The starting design was a 79-residue minibinder directed against a phosphotyrosine protein phosphatase I domain-containing protein from Actinomycetes. All structures and binding effects described here were computed, and none was measured in the laboratory.

Target sequence: MLDILYISGTNMGMSRMAEGLTRQASPDVAVLSAGVNVDPGARGVDEDARVACAELGARCDGDPVQLTPSLADKAKVIVVLGDVDISEHVAPELTVVRWDIPDPADHGLGGVDRYRTVRESLRDRIRMLLDELGIGFNS

Starting binder sequence: PTVLERLLKGMAALVTDPKNKAEVDKLSDRVRNSIAAKDYDRATLALARIPKIIDAEGKTLDPETERDRRAVLVTLNNQ

Predicted complex (target, then binder):
């Protein structure tokens, strides 16, 4: 019973940011995020990602969640961030889109500046997604 | 494309409320135009909205239309 499920590798960075930014843009949306390969002992989120979201008042917190078939089946739309293999958990006939969000770490940018760039790319894609789904902003 | 058109026709036939008919027609055109533009993500998202409108009218896809929907989604996901 989710409108949107964001998926990444570890659920400590981009997917957690996407969840928080989506919730900020549309507070009534049912949104979660998960990772395909969550370390069982992992806690929290990347601090620089959290700070980048907090600068805009978006909450980027919580512990990583392991993707399961049961979770994927609850989502009306699944958004995959990056080149991760979801085939063990996501049935092939589910509604899936893939976002290629540029990561400036690939060109040596780190820290909060890296995540500020990721944040702005995510915000652009989230606005487009909500518009395409007919989900209101600020509703 | 033939499976897609059969799917879109089958889903549109289930909707009776005039406001919903207009919305389904708009979404169907968006699916077609997005596929023609090779914007498969946009096609997938537009397609996902149509069953919700049908469900809101208390209707359910027949087994043949559901098979077509799943086949189209598998095809879009492989693009």
């Amino acid at each position: 019973m989710l409108d949107i499920l964001y998926i990444s590798g570890t659920n400590m960075g981009m997917s957690r940011m996407a969840e928080g930014l989506t919730r900020q843009a549309s507070p009534d949306v049912a949104v979660l995020s998960a990772g395909v390969n969550v370390d069982p002992g992992a806690r929290g989120v990347d601090e620089d990602a959290r700070v980048a979201c907090a600068e805009l008042g978006a909450r980027c917190d919580g512990d990583p969640v392991q993707l399961t078939p049961s979770l994927a089946d609850k989502a009306k739309v699944i958004v995959v961030l990056g080149d991760v293999d979801i085939s063990e958990h996501v049935a092939p006939e589910l509604t899936v889109v893939r976002w290629d969000i540029p990561d400036p770490a690939d060109h040596g940018l780190g820290g909060v500046d890296r995540y500020r760039t990721v944040r702005e790319s995510l915000r652009d894609r989230i606005r487009m997604l909500l518009d395409e789904l007919g989900i209101g902003f600020n509703s | 494309p033939t499976v897609l058109e059969r799917l879109l026709k089958g889903m549109a036939a289930l909707v009776t409320d005039p406001k919903n008919k207009a919305e389904v027609d708009k979404l169907s055109d968006r699916v077609r135009n997005s596929i023609a533009a090779k914007d498969y993500d946009r096609a997938t998202l537009a397609l996902a909205r149509i069953p919700k409108i049908i469900d809101a009218e208390g209707k359910t896809l027949d087994p043949e239309t559901e098979r077509d929907r799943r086949a189209v989604l598998v095809t879009l996901n492989n693009q």

The binder met the target with its third and fourth helices. Helix 3 lay across a target strand and helix, with Leu45 against the target's Val77, Val97, Leu129, Glu132 and Leu133. Helix 4 ran along the target loop containing Pro92, Glu93 and Leu94.

## Step 1: positions 49, 52 and 70

The binder received Arg49Tyr, Lys52Glu and Arg70Pro. Arg49 had rested on the target's Leu133, Lys52 near the like-charged Lys76, and Arg70 against Glu93. These replacements left a much weaker predicted binder, with no reliable placement on the target. Proline may have disrupted helix 4, although the three effects could not be separated.

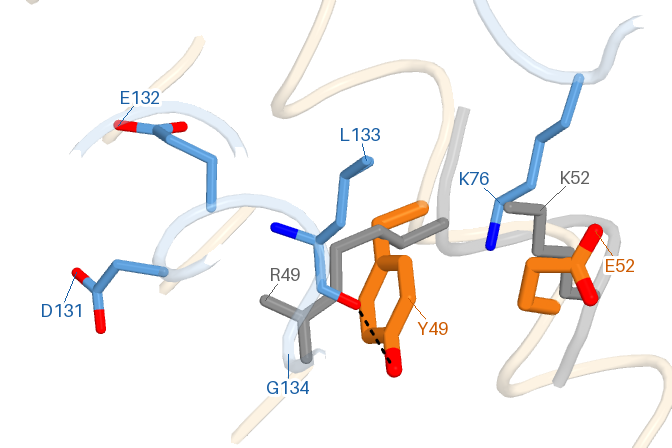
Arg49Tyr and Lys52Glu near the target's Lys76 and Leu133, with old side chains gray, new ones orange and target residues blue. Here and below, any dashes link polar atoms that lie close in one sampled model; the description keeps to bonds found in a majority of the models.

## Step 2: positions 70 and 74

Here Arg70Gly and Val74Ala were examined. Both original residues had touched the target's Glu93, and Val74 also Pro92. Predicted binding was diminished. Ala74 still met Pro92 and formed a backbone hydrogen bond with it, but Gly70 only grazed Glu93. The smaller residues probably covered the loop less well.

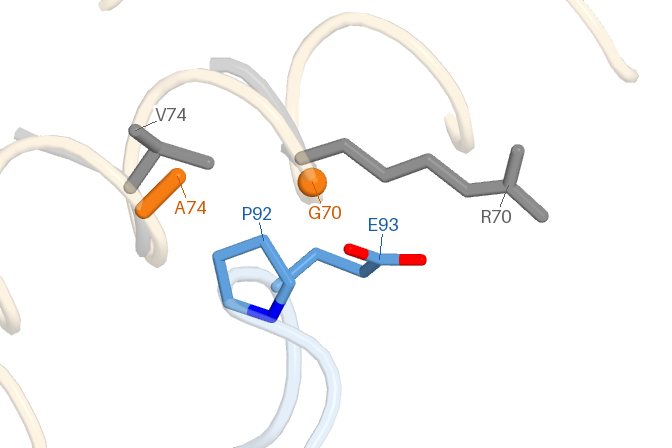
Val74Ala and Arg70Gly beside the target's Pro92 and Glu93.

## Step 3: positions 49, 70 and 77

Arg49His, Arg70Asn and Asn77Ile altered residues that had, respectively, touched the target's Leu133, touched Glu93, and hydrogen-bonded to the backbone of Pro92 and Leu94. Carrying them, the binder was predicted to be far weaker than the starting design. No dependable pose emerged. Isoleucine's side chain cannot form hydrogen bonds, which offered one possible explanation.

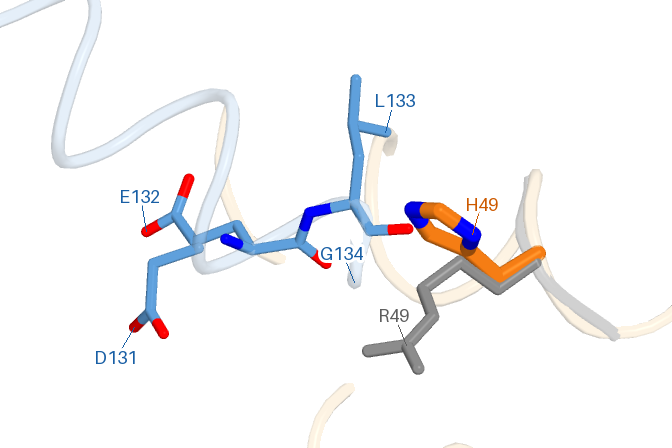
Arg49His, superimposed on the earlier pose, near the target's Glu132 and Leu133.

## Step 4: positions 41, 70 and 73

Asp41Ser changed a residue lying on the target's Val97, while Arg70Lys and Leu73Glu changed two lying on Glu93. Following these replacements, computed binding was greatly reduced, and the binder's position became uncertain. Repulsion between Glu73 and the target's Glu93 may have contributed.

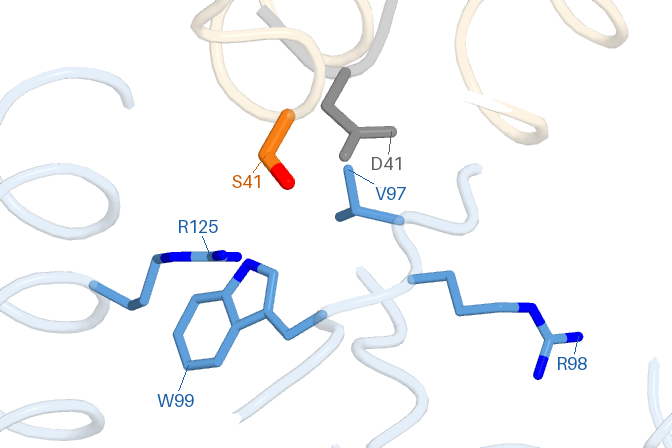
Asp41Ser beside the target's Val97, Arg98 and Trp99.

## Step 5: position 42

Arg42Glu reversed the charge of a residue that had formed a salt bridge with the target's Glu132. Introducing it lowered the predicted affinity. The complex could not be modelled with confidence, plausibly because an attraction had become a repulsion.

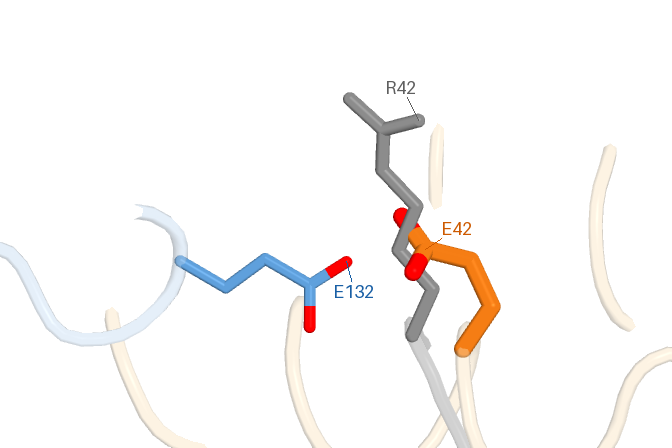
Arg42Glu and the target's Glu132.

## Step 6: positions 41, 44 and 77

This step combined Asp41Glu, Thr44Leu and Asn77Glu. Asp41 had touched the target's Val97, Thr44 both Thr95 and Val97, and Asn77 the loop backbone. The combination left a far weaker binder in the prediction, without a trustworthy pose. Glutamate cannot donate hydrogen bonds as asparagine does, and leucine may have crowded the strand, but neither was tested alone.

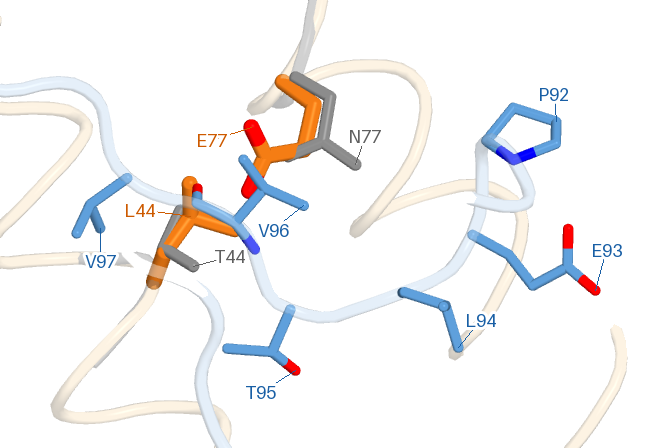
Asn77Glu and Thr44Leu, superimposed on the earlier pose, along the target's Pro92 to Val97.

## Step 7: position 49

Here Arg49His was examined alone, at the position resting on the target's Leu133. Predicted binding was greatly enhanced, and the variant became the best design so far. His49 touched Leu133 and Gly134 and hydrogen-bonded to the backbone of Glu132, although Leu45 lost contact with Val77. The compact ring probably suited the end of the target helix, where backbone carbonyls tend to be free. In step 3, the accompanying replacements had apparently masked this benefit.

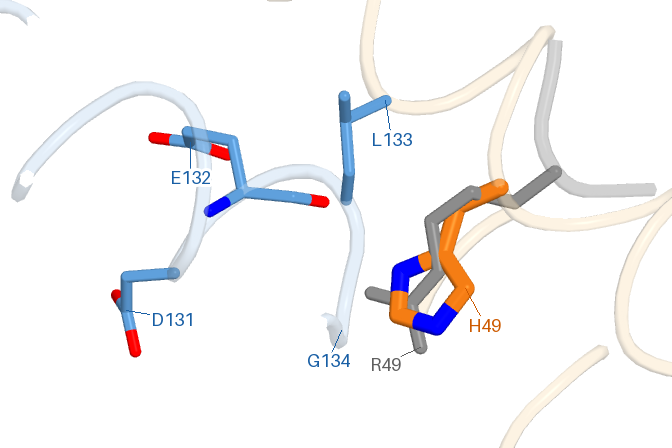
Arg49His beside the target's Glu132, Leu133 and Gly134.

## Step 8: positions 45 and 69

Leu45Tyr was paired with Arg69Lys. Leu45 had sat among the target's Val97, Leu129, Glu132 and Leu133, whereas Arg69 only brushed Thr95. Carrying both, the binder was expected to be much weaker than the best design so far. Its placement was unresolved, perhaps because tyrosine was too bulky for the largely hydrophobic patch.

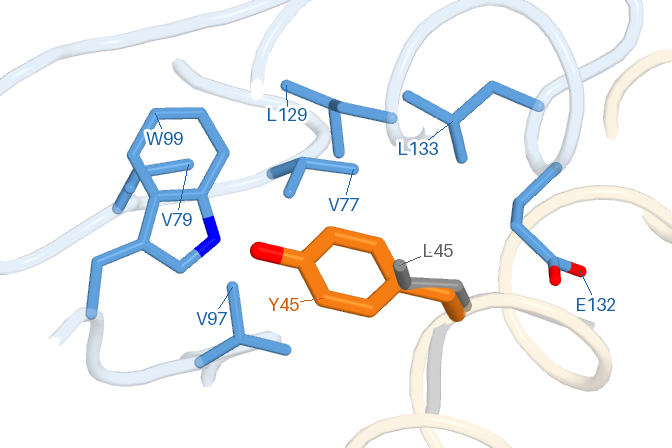
Leu45Tyr, superimposed on the earlier pose, among the target's Val97, Leu129 and Leu133.

## Step 9: position 73

Leu73Asp replaced a leucine that had lain against the target's Glu93. Following this change, modelled binding was sharply reduced, and no convincing pose remained. Aspartate probably sacrificed nonpolar contact while setting one acid beside another, as glutamate may have done in step 4.

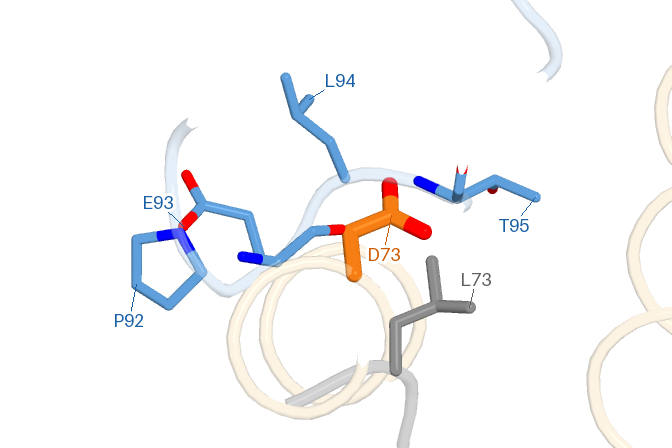
Leu73Asp, superimposed on the earlier pose, beside the target's Glu93.

## Step 10: positions 45 and 70

Leu45Glu and Arg70His altered the residues on the target's hydrophobic patch and on Glu93, respectively. Introducing them lowered the predicted affinity greatly. The binder had no well-defined position. Burying a charge near the target's Leu129 and Glu132 would be costly, though His70 may also have mattered.

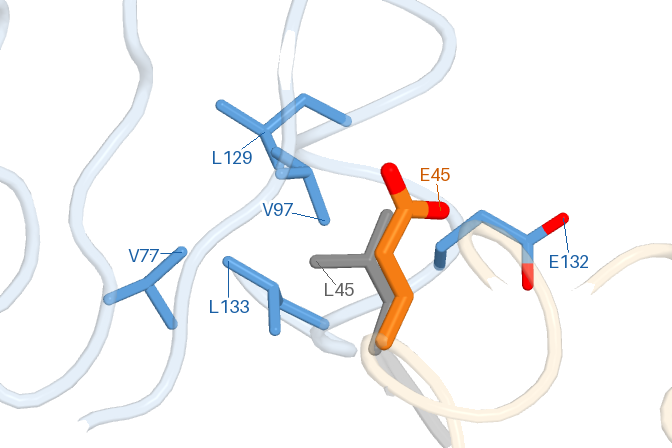
Leu45Glu, superimposed on the earlier pose, near the target's Val97, Leu129 and Glu132.

## Step 11: positions 3 and 41

Val3Pro changed a residue in the binder's first helix with no lasting target contact, and Asp41Asn one lying on the target's Val97. The pair left a stronger predicted binder and was carried forward. Asn41 stayed on Val97 and added a hydrogen bond to the backbone of Arg98, while Pro3 made no steady contact. The amide plausibly suited the strand backbone, but its contribution was not isolated.

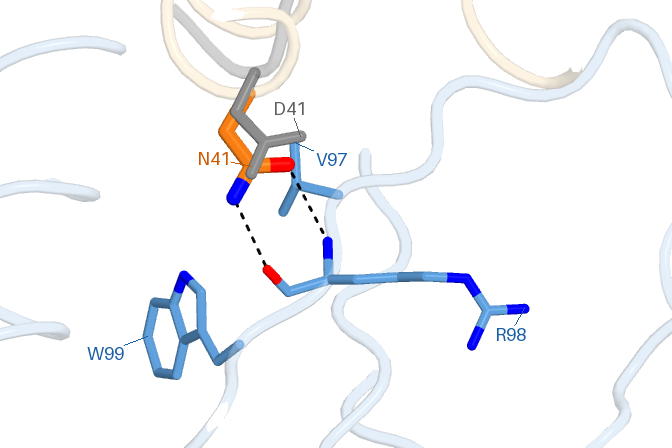
Asp41Asn beside the target's Val97, Arg98 and Trp99.

## Step 12: positions 55 and 68

Here Asp55Glu and Asp68Tyr were examined, at positions without persistent target contact. Computed binding was essentially unaffected, and neither was kept. Glu55 formed a salt bridge with the target's Lys76, Tyr68 found no stable partner, and His49 lost contact with Gly134. An exposed salt bridge may have been worth little, or the loss may have offset it.

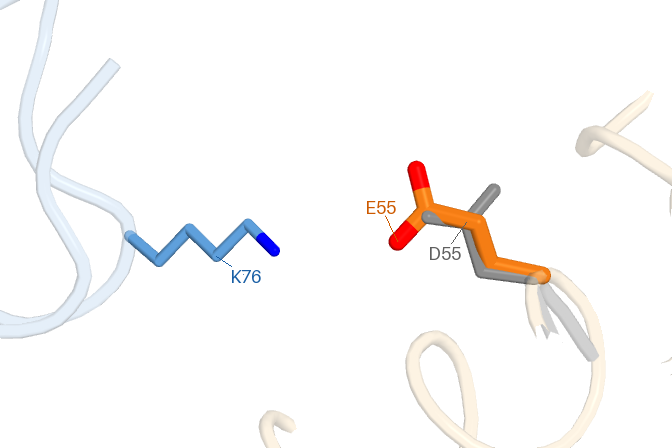
Asp55Glu and the target's Lys76.

## Step 13: positions 40, 51 and 52

Tyr40Trp, Pro51Val and Lys52Arg were made together. Of the original residues, only Lys52 had consistently reached the target, grazing Leu133 and Ile135. Carrying all three, the binder was predicted to be stronger, and it became the best design so far.

Arg52 formed a salt bridge with the target's Asp3, hydrogen-bonded to the backbone of Leu133 and lay against Leu133 and Ile135, despite the nearby Lys76. The binder's Arg69 also gained a hydrogen bond to Thr95. Trp40 and Val51 made no steady target contact. Arginine's reach may explain the gain, but removing a proline could also have steadied helix 3.

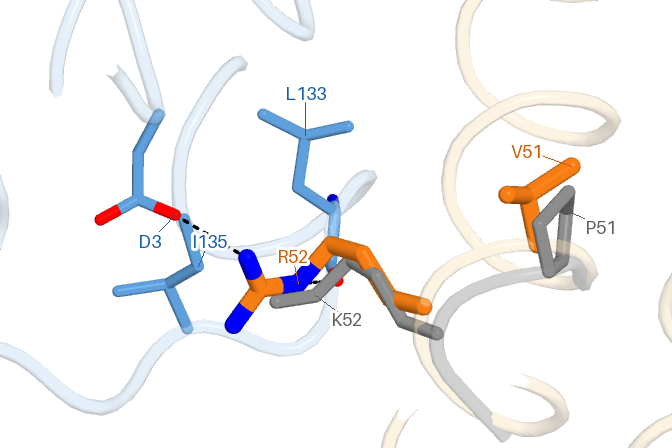
Lys52Arg and Pro51Val with the target's Asp3, Leu133 and Ile135.

## Step 14: positions 44, 45 and 74

Thr44Tyr, Leu45Ala and Val74Arg changed residues touching, respectively, the target's Val97, the hydrophobic patch, and Pro92 with Glu93. Following these replacements, predicted binding was severely reduced, with no credible pose. Alanine may have left the patch underfilled while the two larger residues crowded the interface.

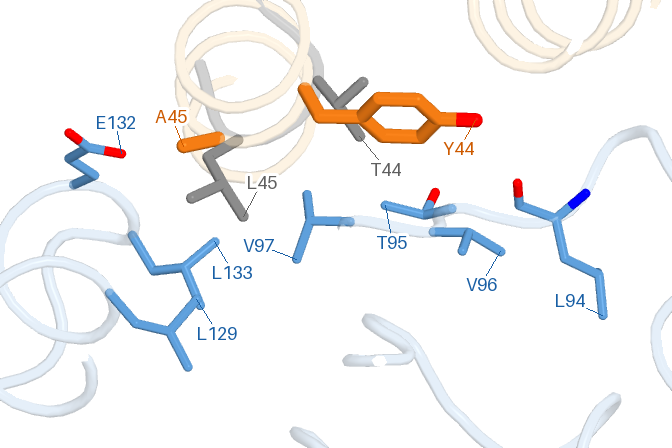
Leu45Ala and Thr44Tyr, superimposed on the earlier pose, near the target's Val97, Leu129 and Leu133.

## Step 15: positions 48, 74 and 77

This variant combined Ala48Leu, Val74Leu and Asn77Arg. Ala48 had lightly touched the target's Val77, Thr95 and Leu133, Val74 had covered Pro92 and Glu93, and Asn77 had bonded to the loop backbone. Introducing the three lowered the expected affinity substantially.

New contacts did form. Leu48 met Thr95 and Leu133, while Arg77 touched Ile86, Val90 and Val96 and hydrogen-bonded to the backbone of Val90, Ala91 and Pro92. The binder's Arg30 also paired with Glu132. However, Leu74 retained only Pro92, Leu45 and His49 both lost Leu133, and His49 lost Gly134. The added bulk probably displaced helix 3 from its seat.

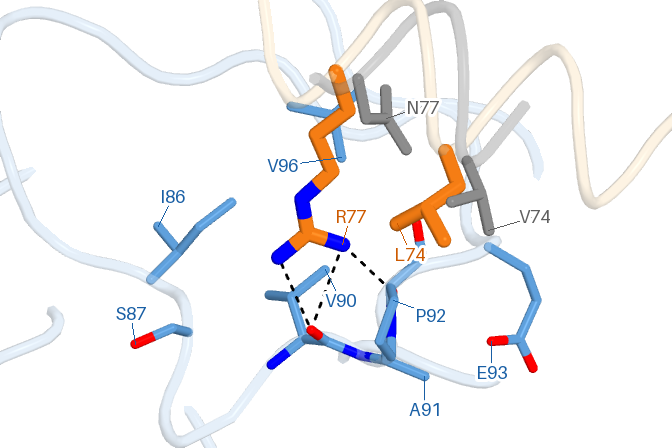
Asn77Arg and Val74Leu near the target's Ile86, Val90, Pro92 and Val96.

## Step 16: position 73

Leu73Met replaced the leucine against the target's Glu93. It left an about equally good predicted binder and was not kept. Met73 preserved the contact, while the binder's Arg69 exchanged its hydrogen bond to Thr95 for one to the backbone of Glu93. A similarly sized nonpolar residue apparently sufficed.

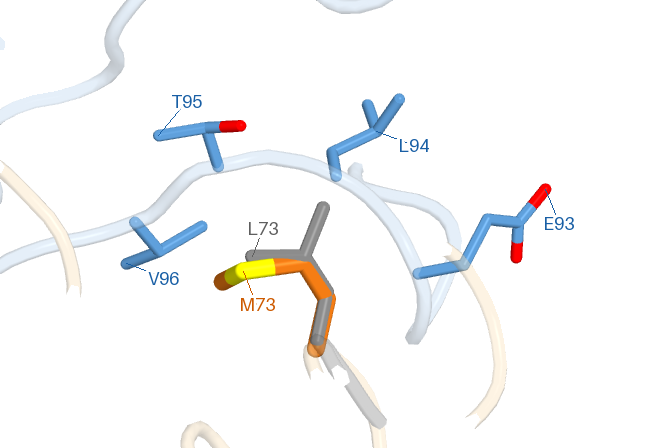
Leu73Met beside the target's Glu93, Leu94 and Thr95.

## What the predictions favor

The best design overall came from step 13 and carried Val3Pro, Tyr40Trp, Asp41Asn, Arg49His, Pro51Val and Lys52Arg. It was predicted to bind far better than the starting design, with a confidently modelled interface.

Final binder sequence: PTPLERLLKGMAALVTDPKNKAEVDKLSDRVRNSIAAKDWNRATLALAHIVRIIDAEGKTLDPETERDRRAVLVTLNNQ

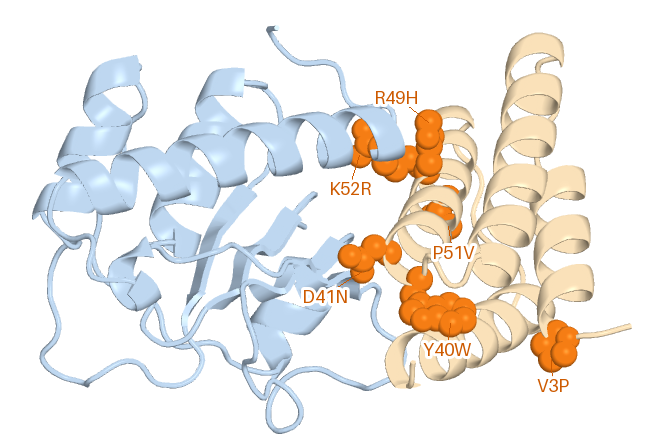
The final complex, with the target pale blue, the binder pale orange and side chains differing from the start as orange spheres.

On helix 3, the predictions favored leucine at position 45, on the target's Val97, Leu129 and Leu133, with the small Thr44 and Ala48 nearby. Around these they favored side chains that hydrogen-bond to the target's backbone: His49 to Glu132, Asn41 to Arg98, and Arg52 to Leu133, the arginine also pairing with Asp3. Only His49 was shown to help on its own.

On helix 4, they favored leucine or methionine at position 73 against the target's Glu93, and retention of Arg70, Val74 and Asn77 along the same loop, although those three were only changed in combinations. They disfavored acids at binder positions 42 and 73, which faced target glutamates. Less certainly, they argued against changing the size or polarity of Leu45, or adding bulk that pulls helix 3 away from the target's Leu133.